# Substitutions in a minibinder against a ParE-like toxin domain

The target is a bacterial ParE-like toxin domain-containing protein.

Target sequence: MKSRTVSPFWELFEELPSKIQVLASKAYRLWRVNPASKGLRFKRVCDSEPIYSVRIGREYRALGLLEGDTIYWYFIGNHDDYERELKKL

Starting minibinder: MSARELLKAYFRAVVDKDASRNERGILFIRLLEVAEKADEETARRLRLVIEKAFSIMRALRAKGADEEKIREVAREFEESEEFVELYRLLEKLQ

A model of the two together, with the target as the first chain:
Amino acid sequence: MKSRTVSPFWELFEELPSKIQVLASKAYRLWRVNPASKGLRFKRVCDSEPIYSVRIGREYRALGLLEGDTIYWYFIGNHDDYERELKKL
Amino acid sequence: MSARELLKAYFRAVVDKDASRNERGILFIRLLEVAEKADEETARRLRLVIEKAFSIMRALRAKGADEEKIREVAREFEESEEFVELYRLLEKLQ
Repeated sequence: MKSRTVSPFWELFEELPSKIQVLASKAYRLWRVNPASKGLRFKRVCDSEPIYSVRIGREYRALGLLEGDTIYWYFIGNHDDYERELKKL
Repeated sequence: MSARELLKAYFRAVVDKDASRNERGILFIRLLEVAEKADEETARRLRLVIEKAFSIMRALRAKGADEEKIREVAREFEESEEFVELYRLLEKLQ
């Protein structure tokens, strides 16, 4: 499974605390090696669209859309922001 | 949804302060997939326009522009040669 990160994601990433930016980079590297790693909690979170989440540290999540063999990461945010976006799916 | 309809929906989502991150992100990605299947000129113009629309609206909001200013700049961009030419080229993509 290939990965791309799009401009909507980078907008959100740039606003994160630097510590969380480091954790996100670590999570991405781990996902590339083993997306099934239990710490990532990589799972589908929407029935109607192939949208997946991963865990970044204790309090952050990212969302990606699977198209073909590529996942496109478009969102990263804390627990409250993530829950709010999930409700809009 | 046609490529033209996707472009319009994306632009509305970028301009609308209340649009979800899902909506903006998913429509952005859908238009990237349109570009992957288009001829070189259309693909180049499409990628440029979707990035520029996103960047302009982000910059305006970061500067604290009010909604009237946002709508004014959005109208100007949508009327630009860059946007109009892309919109014309997308007609042949279905």

Every structure and every effect on binding described here is computed rather than measured.

## Mutant 1: F28I

F28, in binder helix 2, lies against target V6, S7 and P8. Isoleucine here is predicted to bind far worse than the starting design, which remains the current lead. The mutant cannot be placed reliably on the target. A short, branched side chain probably cannot cover the surface that a flat ring does.

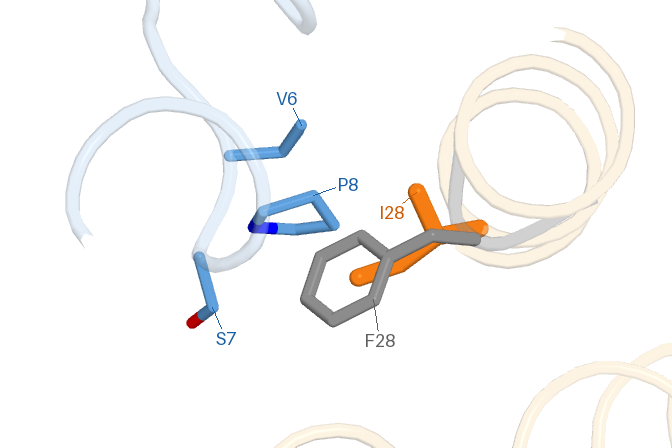
F28I near target V6, S7 and P8, with the old side chain gray, the new one orange and target residues blue. Here and below, any dashes link polar atoms that lie close in one sampled model; only those that persist from model to model count as bonds in the text.

## Mutant 2: N22T

Binder N22, also in helix 2, hydrogen-bonds to target Y74 and E85 and touches target L89. The threonine mutant is expected to be a weaker binder and is dropped. T22 keeps most of these contacts but loses a bond to the E85 backbone. That loss need not be the cause, as threonine's branch may simply fit poorly here.

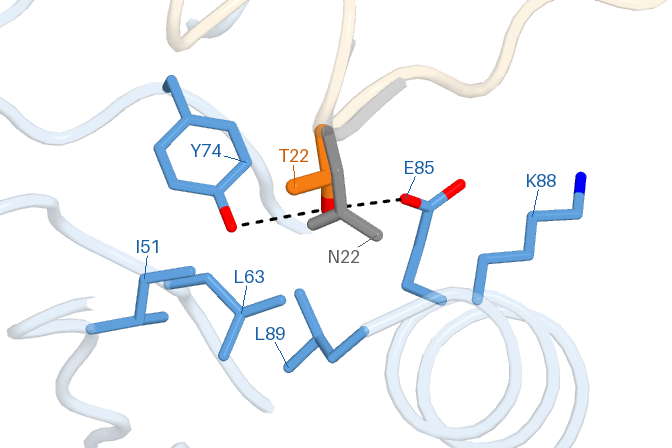
N22T with target Y74, E85, K88 and L89.

## Mutant 3: E51M

In binder helix 3, E51 forms a hydrogen bond with target S7. Methionine is predicted to destabilize the complex severely, so glutamate stays. No dependable model of the complex emerges. Losing the polar group may matter, but one bond hardly explains so large an effect.

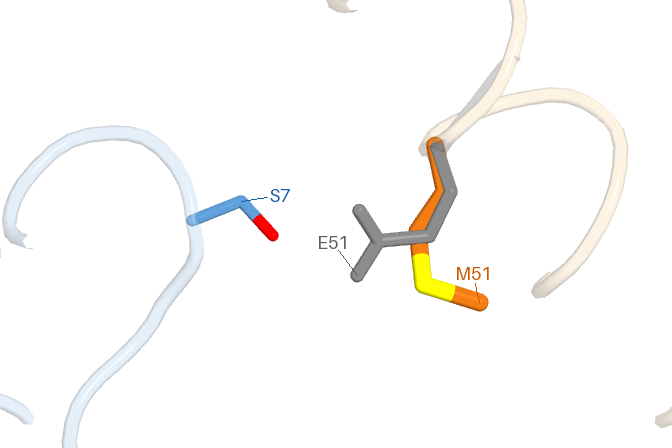
E51M, overlaid on the earlier design's pose, beside target S7.

## Mutant 4: E33R

E33, in binder helix 2, hydrogen-bonds to target Y72. Reversing its charge is predicted to boost binding, and E33R becomes the current lead. R33 lies along target E67 and Y72, while binder E36 gains a hydrogen bond to Y72. A long, positive side chain plausibly suits the neighborhood of acidic E67 better than another acid.

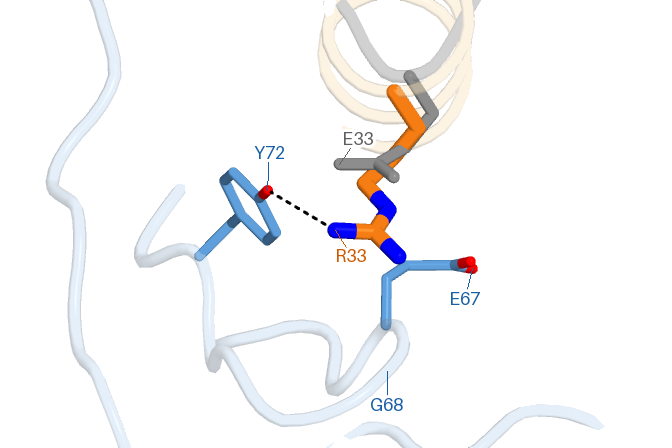
E33R with target E67, G68 and Y72.

## Mutant 5: R21W

Binder R21, at the start of helix 2, touches target L12, F75 and E85, and its backbone hydrogen-bonds to E85. With tryptophan, the design is expected to be a stronger binder, so R21W is carried forward.

W21 keeps those contacts, reaches target P8, E11 and Y74, and hydrogen-bonds to the backbones of P8 and Y74. Its broad indole ring likely fills this largely nonpolar patch better while still offering a hydrogen-bond donor.

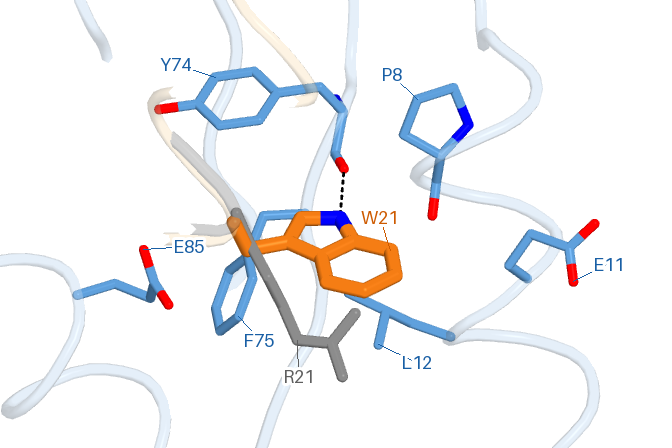
R21W among target P8, E11, L12, Y74, F75 and E85.

## Mutant 6: W21R + L89E

Binder W21 spans the patch around target P8, L12, Y74 and F75, whereas the binder's own L89, in helix 5, has no lasting target contact. W21R + L89E is predicted to bind worse than the current lead and is set aside.

R21 lacks tryptophan's extra contacts, and E89 stays off the interface. Losing the ring is the likely cause, though an effect of E89 on the binder's fold cannot be excluded.

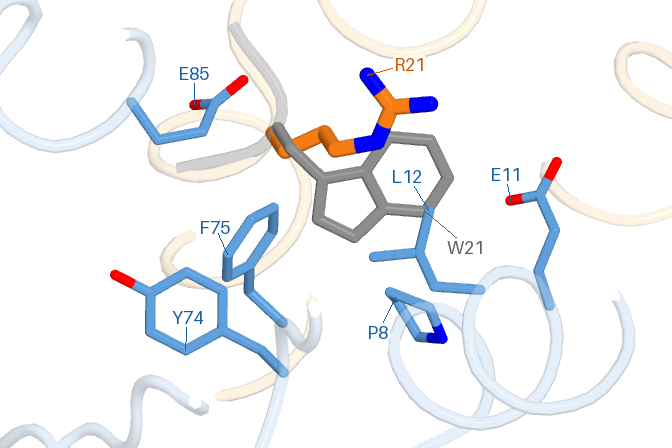
W21R with target P8, L12, Y74, F75 and E85.

## Mutant 7: W21L + F28Y

Here leucine replaces binder W21 in that same patch, and a hydroxyl is added to binder F28, which rests on target V6, S7 and P8. The pair is predicted to diminish binding, and neither substitution is kept.

L21 no longer reaches target P8, E11 or Y74. Y28 retains its neighbors and hydrogen-bonds to S7. Elsewhere, binder S20 gains a bond to target E85, but binder R33 and E36 lose theirs to target Y72, and binder R58 loses a salt bridge to target E15. Reduced coverage at position 21 may be responsible, but the two effects cannot be separated.

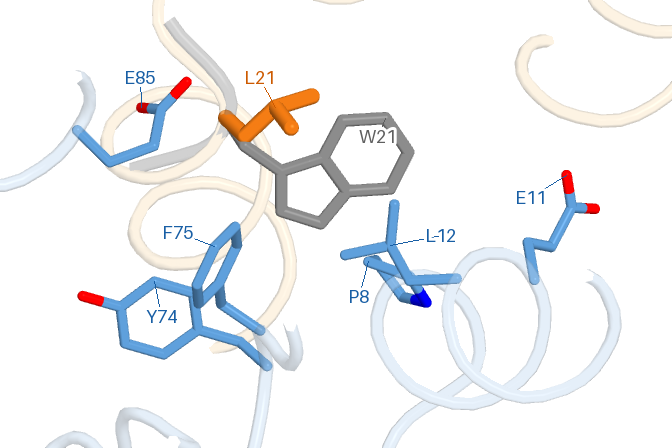
W21L with target P8, E11, L12, Y74 and F75.

## Mutant 8: N22K

A long, charged lysine replaces binder N22, the hydrogen-bond partner of target Y74 and E85. This mutant is expected to be a much weaker binder, leaving the current lead unchanged.

K22 forms a salt bridge with target E49 and still touches target L89, but gives up Y74 and E85. Binder W21 also loses its bonds to the target backbone. Lysine seems too long for the site, and the new charge pair apparently cannot compensate.

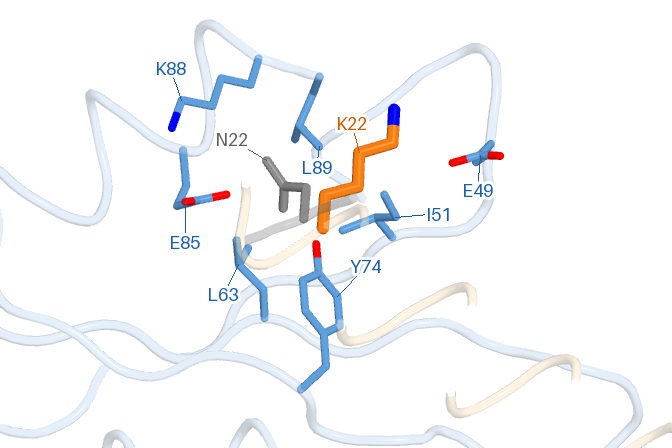
N22K with target E49, Y74, E85 and L89.

## Mutant 9: N22S + R24K

Serine shortens binder N22, which bonds to target Y74 and E85, while lysine replaces binder R24, a helix 2 residue with no persistent target contact. Together they are predicted to stabilize the complex, and both join the current lead.

S22 still hydrogen-bonds to Y74 and E85, though it loses the bond to the E85 backbone and the contact with target L89. K24 finds no steady partner, and binder W21 sheds some contacts. The contacts therefore do not explain the gain. Serine may fit with less strain, but neither substitution can be credited alone.

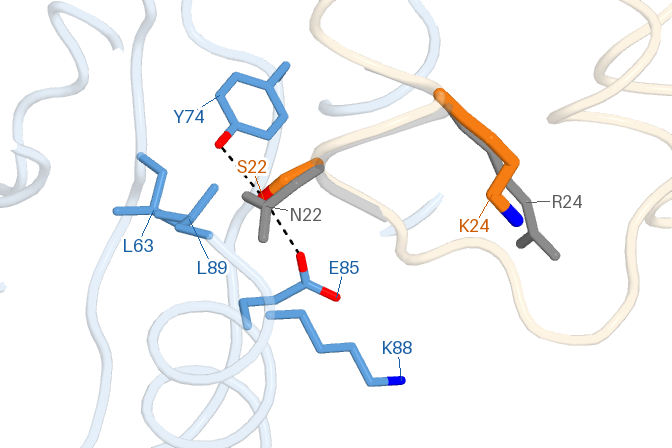
N22S + R24K with target L63, Y74, E85, K88 and L89.

## Mutant 10: F28L

In the current lead, binder F28 covers target V6 and P8. Leucine is predicted to diminish binding sharply and is not adopted. L28 touches the same residues, but binder W21 loses its hold on target Y74. Together with F28I, this suggests that an aromatic ring here helps seat helix 2 in a way that hydrophobicity alone does not.

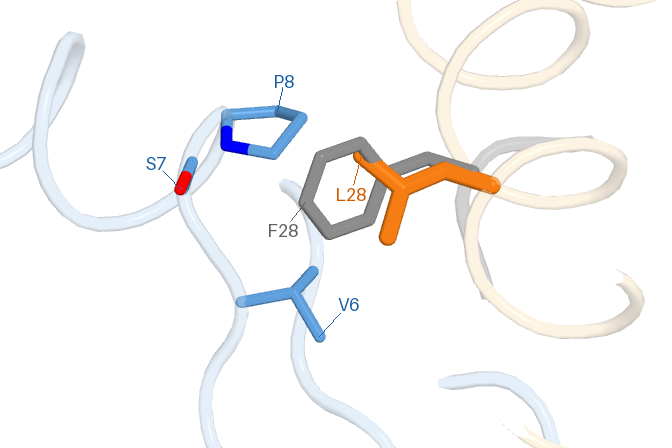
F28L beside target V6, S7 and P8.

## Mutant 11: I26Y + I29V

In binder helix 2, I26 touches target L65, and I29 nestles among target V6, L65, Y72 and Y74. Enlarging the first to tyrosine and trimming the second to valine is predicted to destabilize the complex greatly. Both isoleucines stay.

Y26 keeps L65 and adds a hydrogen bond to target E49, while V29 falls short of Y74. Despite new contacts elsewhere, binder W21 loses its bonds to target Y74 and E85. Either substitution could be shifting the helix.

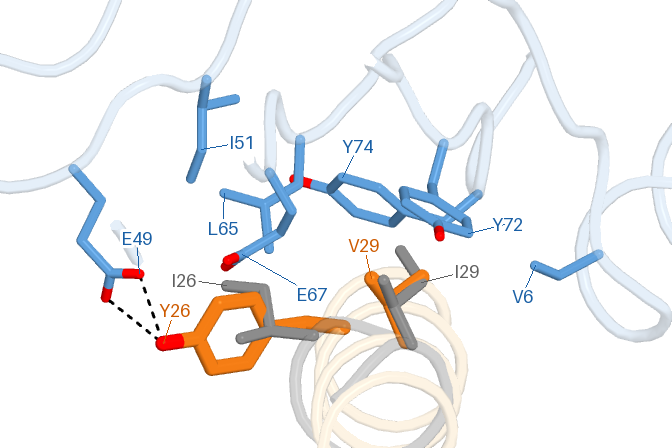
I26Y + I29V with target V6, E49, L65, Y72 and Y74.

## Mutant 12: S22F

The hydroxyl of binder S22 bonds to target Y74 and E85. With phenylalanine, the design is predicted to bind far worse, so serine is retained. F22 presses against target I51, Y74 and L89 and keeps its backbone bond to E85, but its side chain cannot hydrogen-bond. Covering polar groups without supplying a partner probably costs more than the added packing returns.

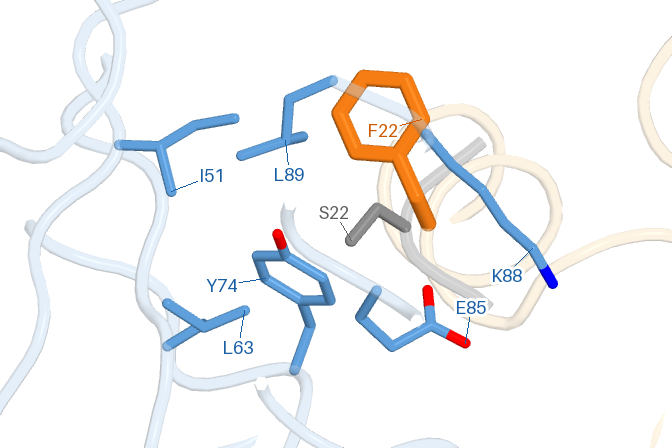
S22F among target I51, Y74, E85 and L89.

## Mutant 13: I70L

Binder I70, in helix 4, makes no sustained contact with the target. Leucine is predicted to leave binding essentially unchanged, and the current lead stands. L70 is also away from the interface, where the fold presumably tolerates so conservative a swap.

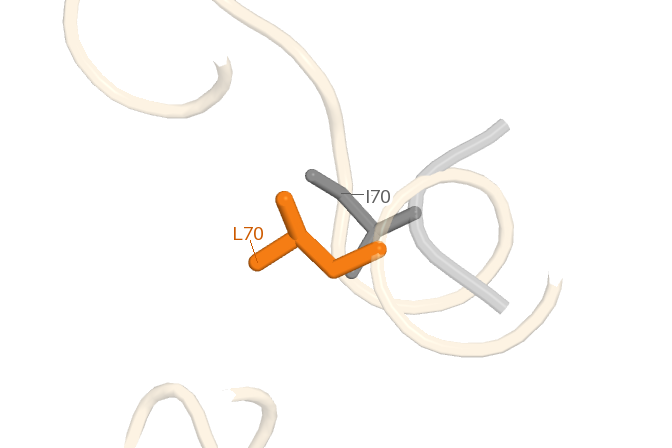
I70L, with no target residue close enough to be drawn.

## Mutant 14: W21R

Binder W21 now contacts target P8, L12, Y74 and F75 and hydrogen-bonds to the Y74 backbone. Restoring arginine by itself is expected to give a weaker binder, so tryptophan remains. R21 touches target L12, F75 and E85 but misses P8 and Y74. Although binder E51 regains its bond to target S7, the ring's wider reach appears to matter more.

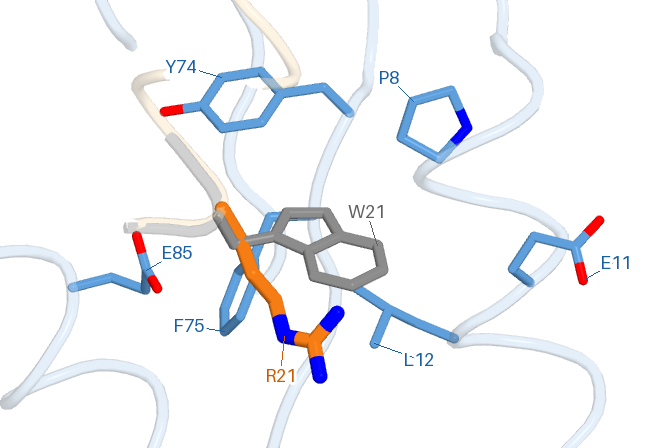
W21R beside target P8, L12, Y74, F75 and E85.

## Mutant 15: W21K

Lysine replaces the same binder tryptophan between target P8, L12, Y74 and F75. The mutant is predicted to bind worse and is discarded. K21 makes the same contacts as arginine, again missing P8 and Y74. A slender, flexible chain probably cannot fill the space that the indole occupies.

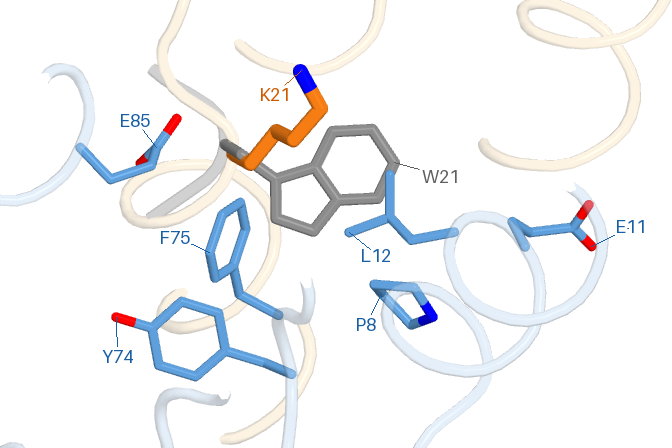
W21K beside target P8, L12, Y74, F75 and E85.

## Mutant 16: E36Q

Binder E36, in helix 2, forms a salt bridge with target R4 and a hydrogen bond with target Y72. The glutamine mutant is predicted to bind about as well as the current lead and does not replace it. Q36 keeps the hydrogen bond but loses the salt bridge, suggesting that this charge pair contributes little.

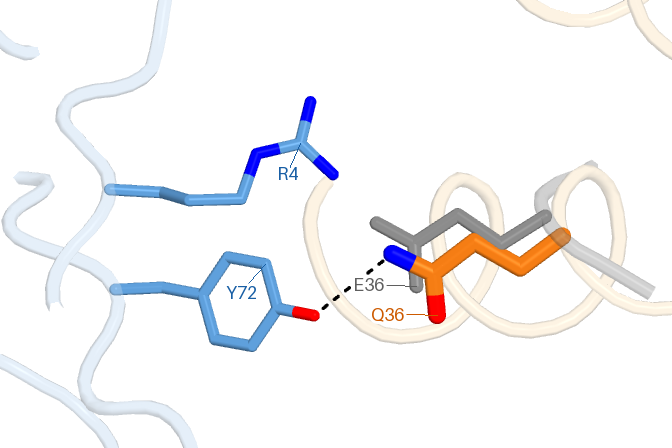
E36Q with target R4 and Y72.

## The final design and what the target favors

The best design carries R21W + N22S + R24K + E33R. It is predicted to bind far better than the starting design, and its interface is modelled with confidence.

Final sequence: MSARELLKAYFRAVVDKDASWSEKGILFIRLLRVAEKADEETARRLRLVIEKAFSIMRALRAKGADEEKIREVAREFEESEEFVELYRLLEKLQ

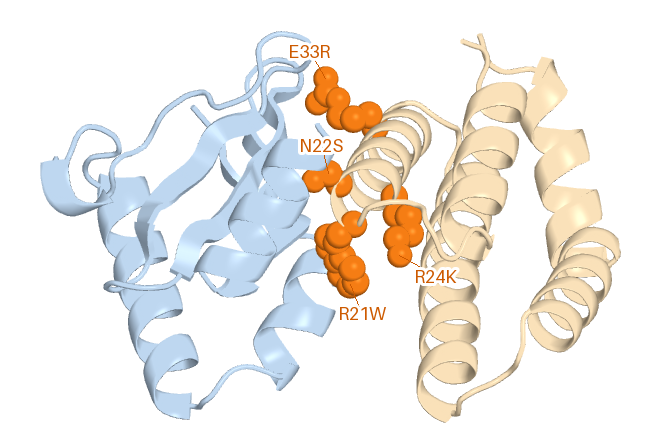
The final complex, with the target pale blue, the binder pale orange and side chains that differ from the start as orange spheres.

Binder helix 2 carries most of the interface. The predictions favor tryptophan at position 21, reaching target P8, L12, Y74 and F75, and a small, unbranched polar residue at 22, bonding to target Y74 and E85. They also favor phenylalanine at 28 over target V6 and P8, and arginine rather than glutamate at 33 beside target E67 and Y72. Isoleucines at 26 and 29 appear to suit the surface around target L65, although they are only varied together.

From binder helix 3, F54 and R58 add contacts around target P8, E11 and E15, but their importance is untested. Glutamate is strongly preferred to methionine at binder position 51 for unclear reasons, whereas the charge at 36 seems dispensable.

The predictions argue against slender basic side chains at 21, branched, long or bulky ones at 22, and aliphatic replacements for the ring at 28. New contacts elsewhere are not expected to make up for a weakened hold on target Y74.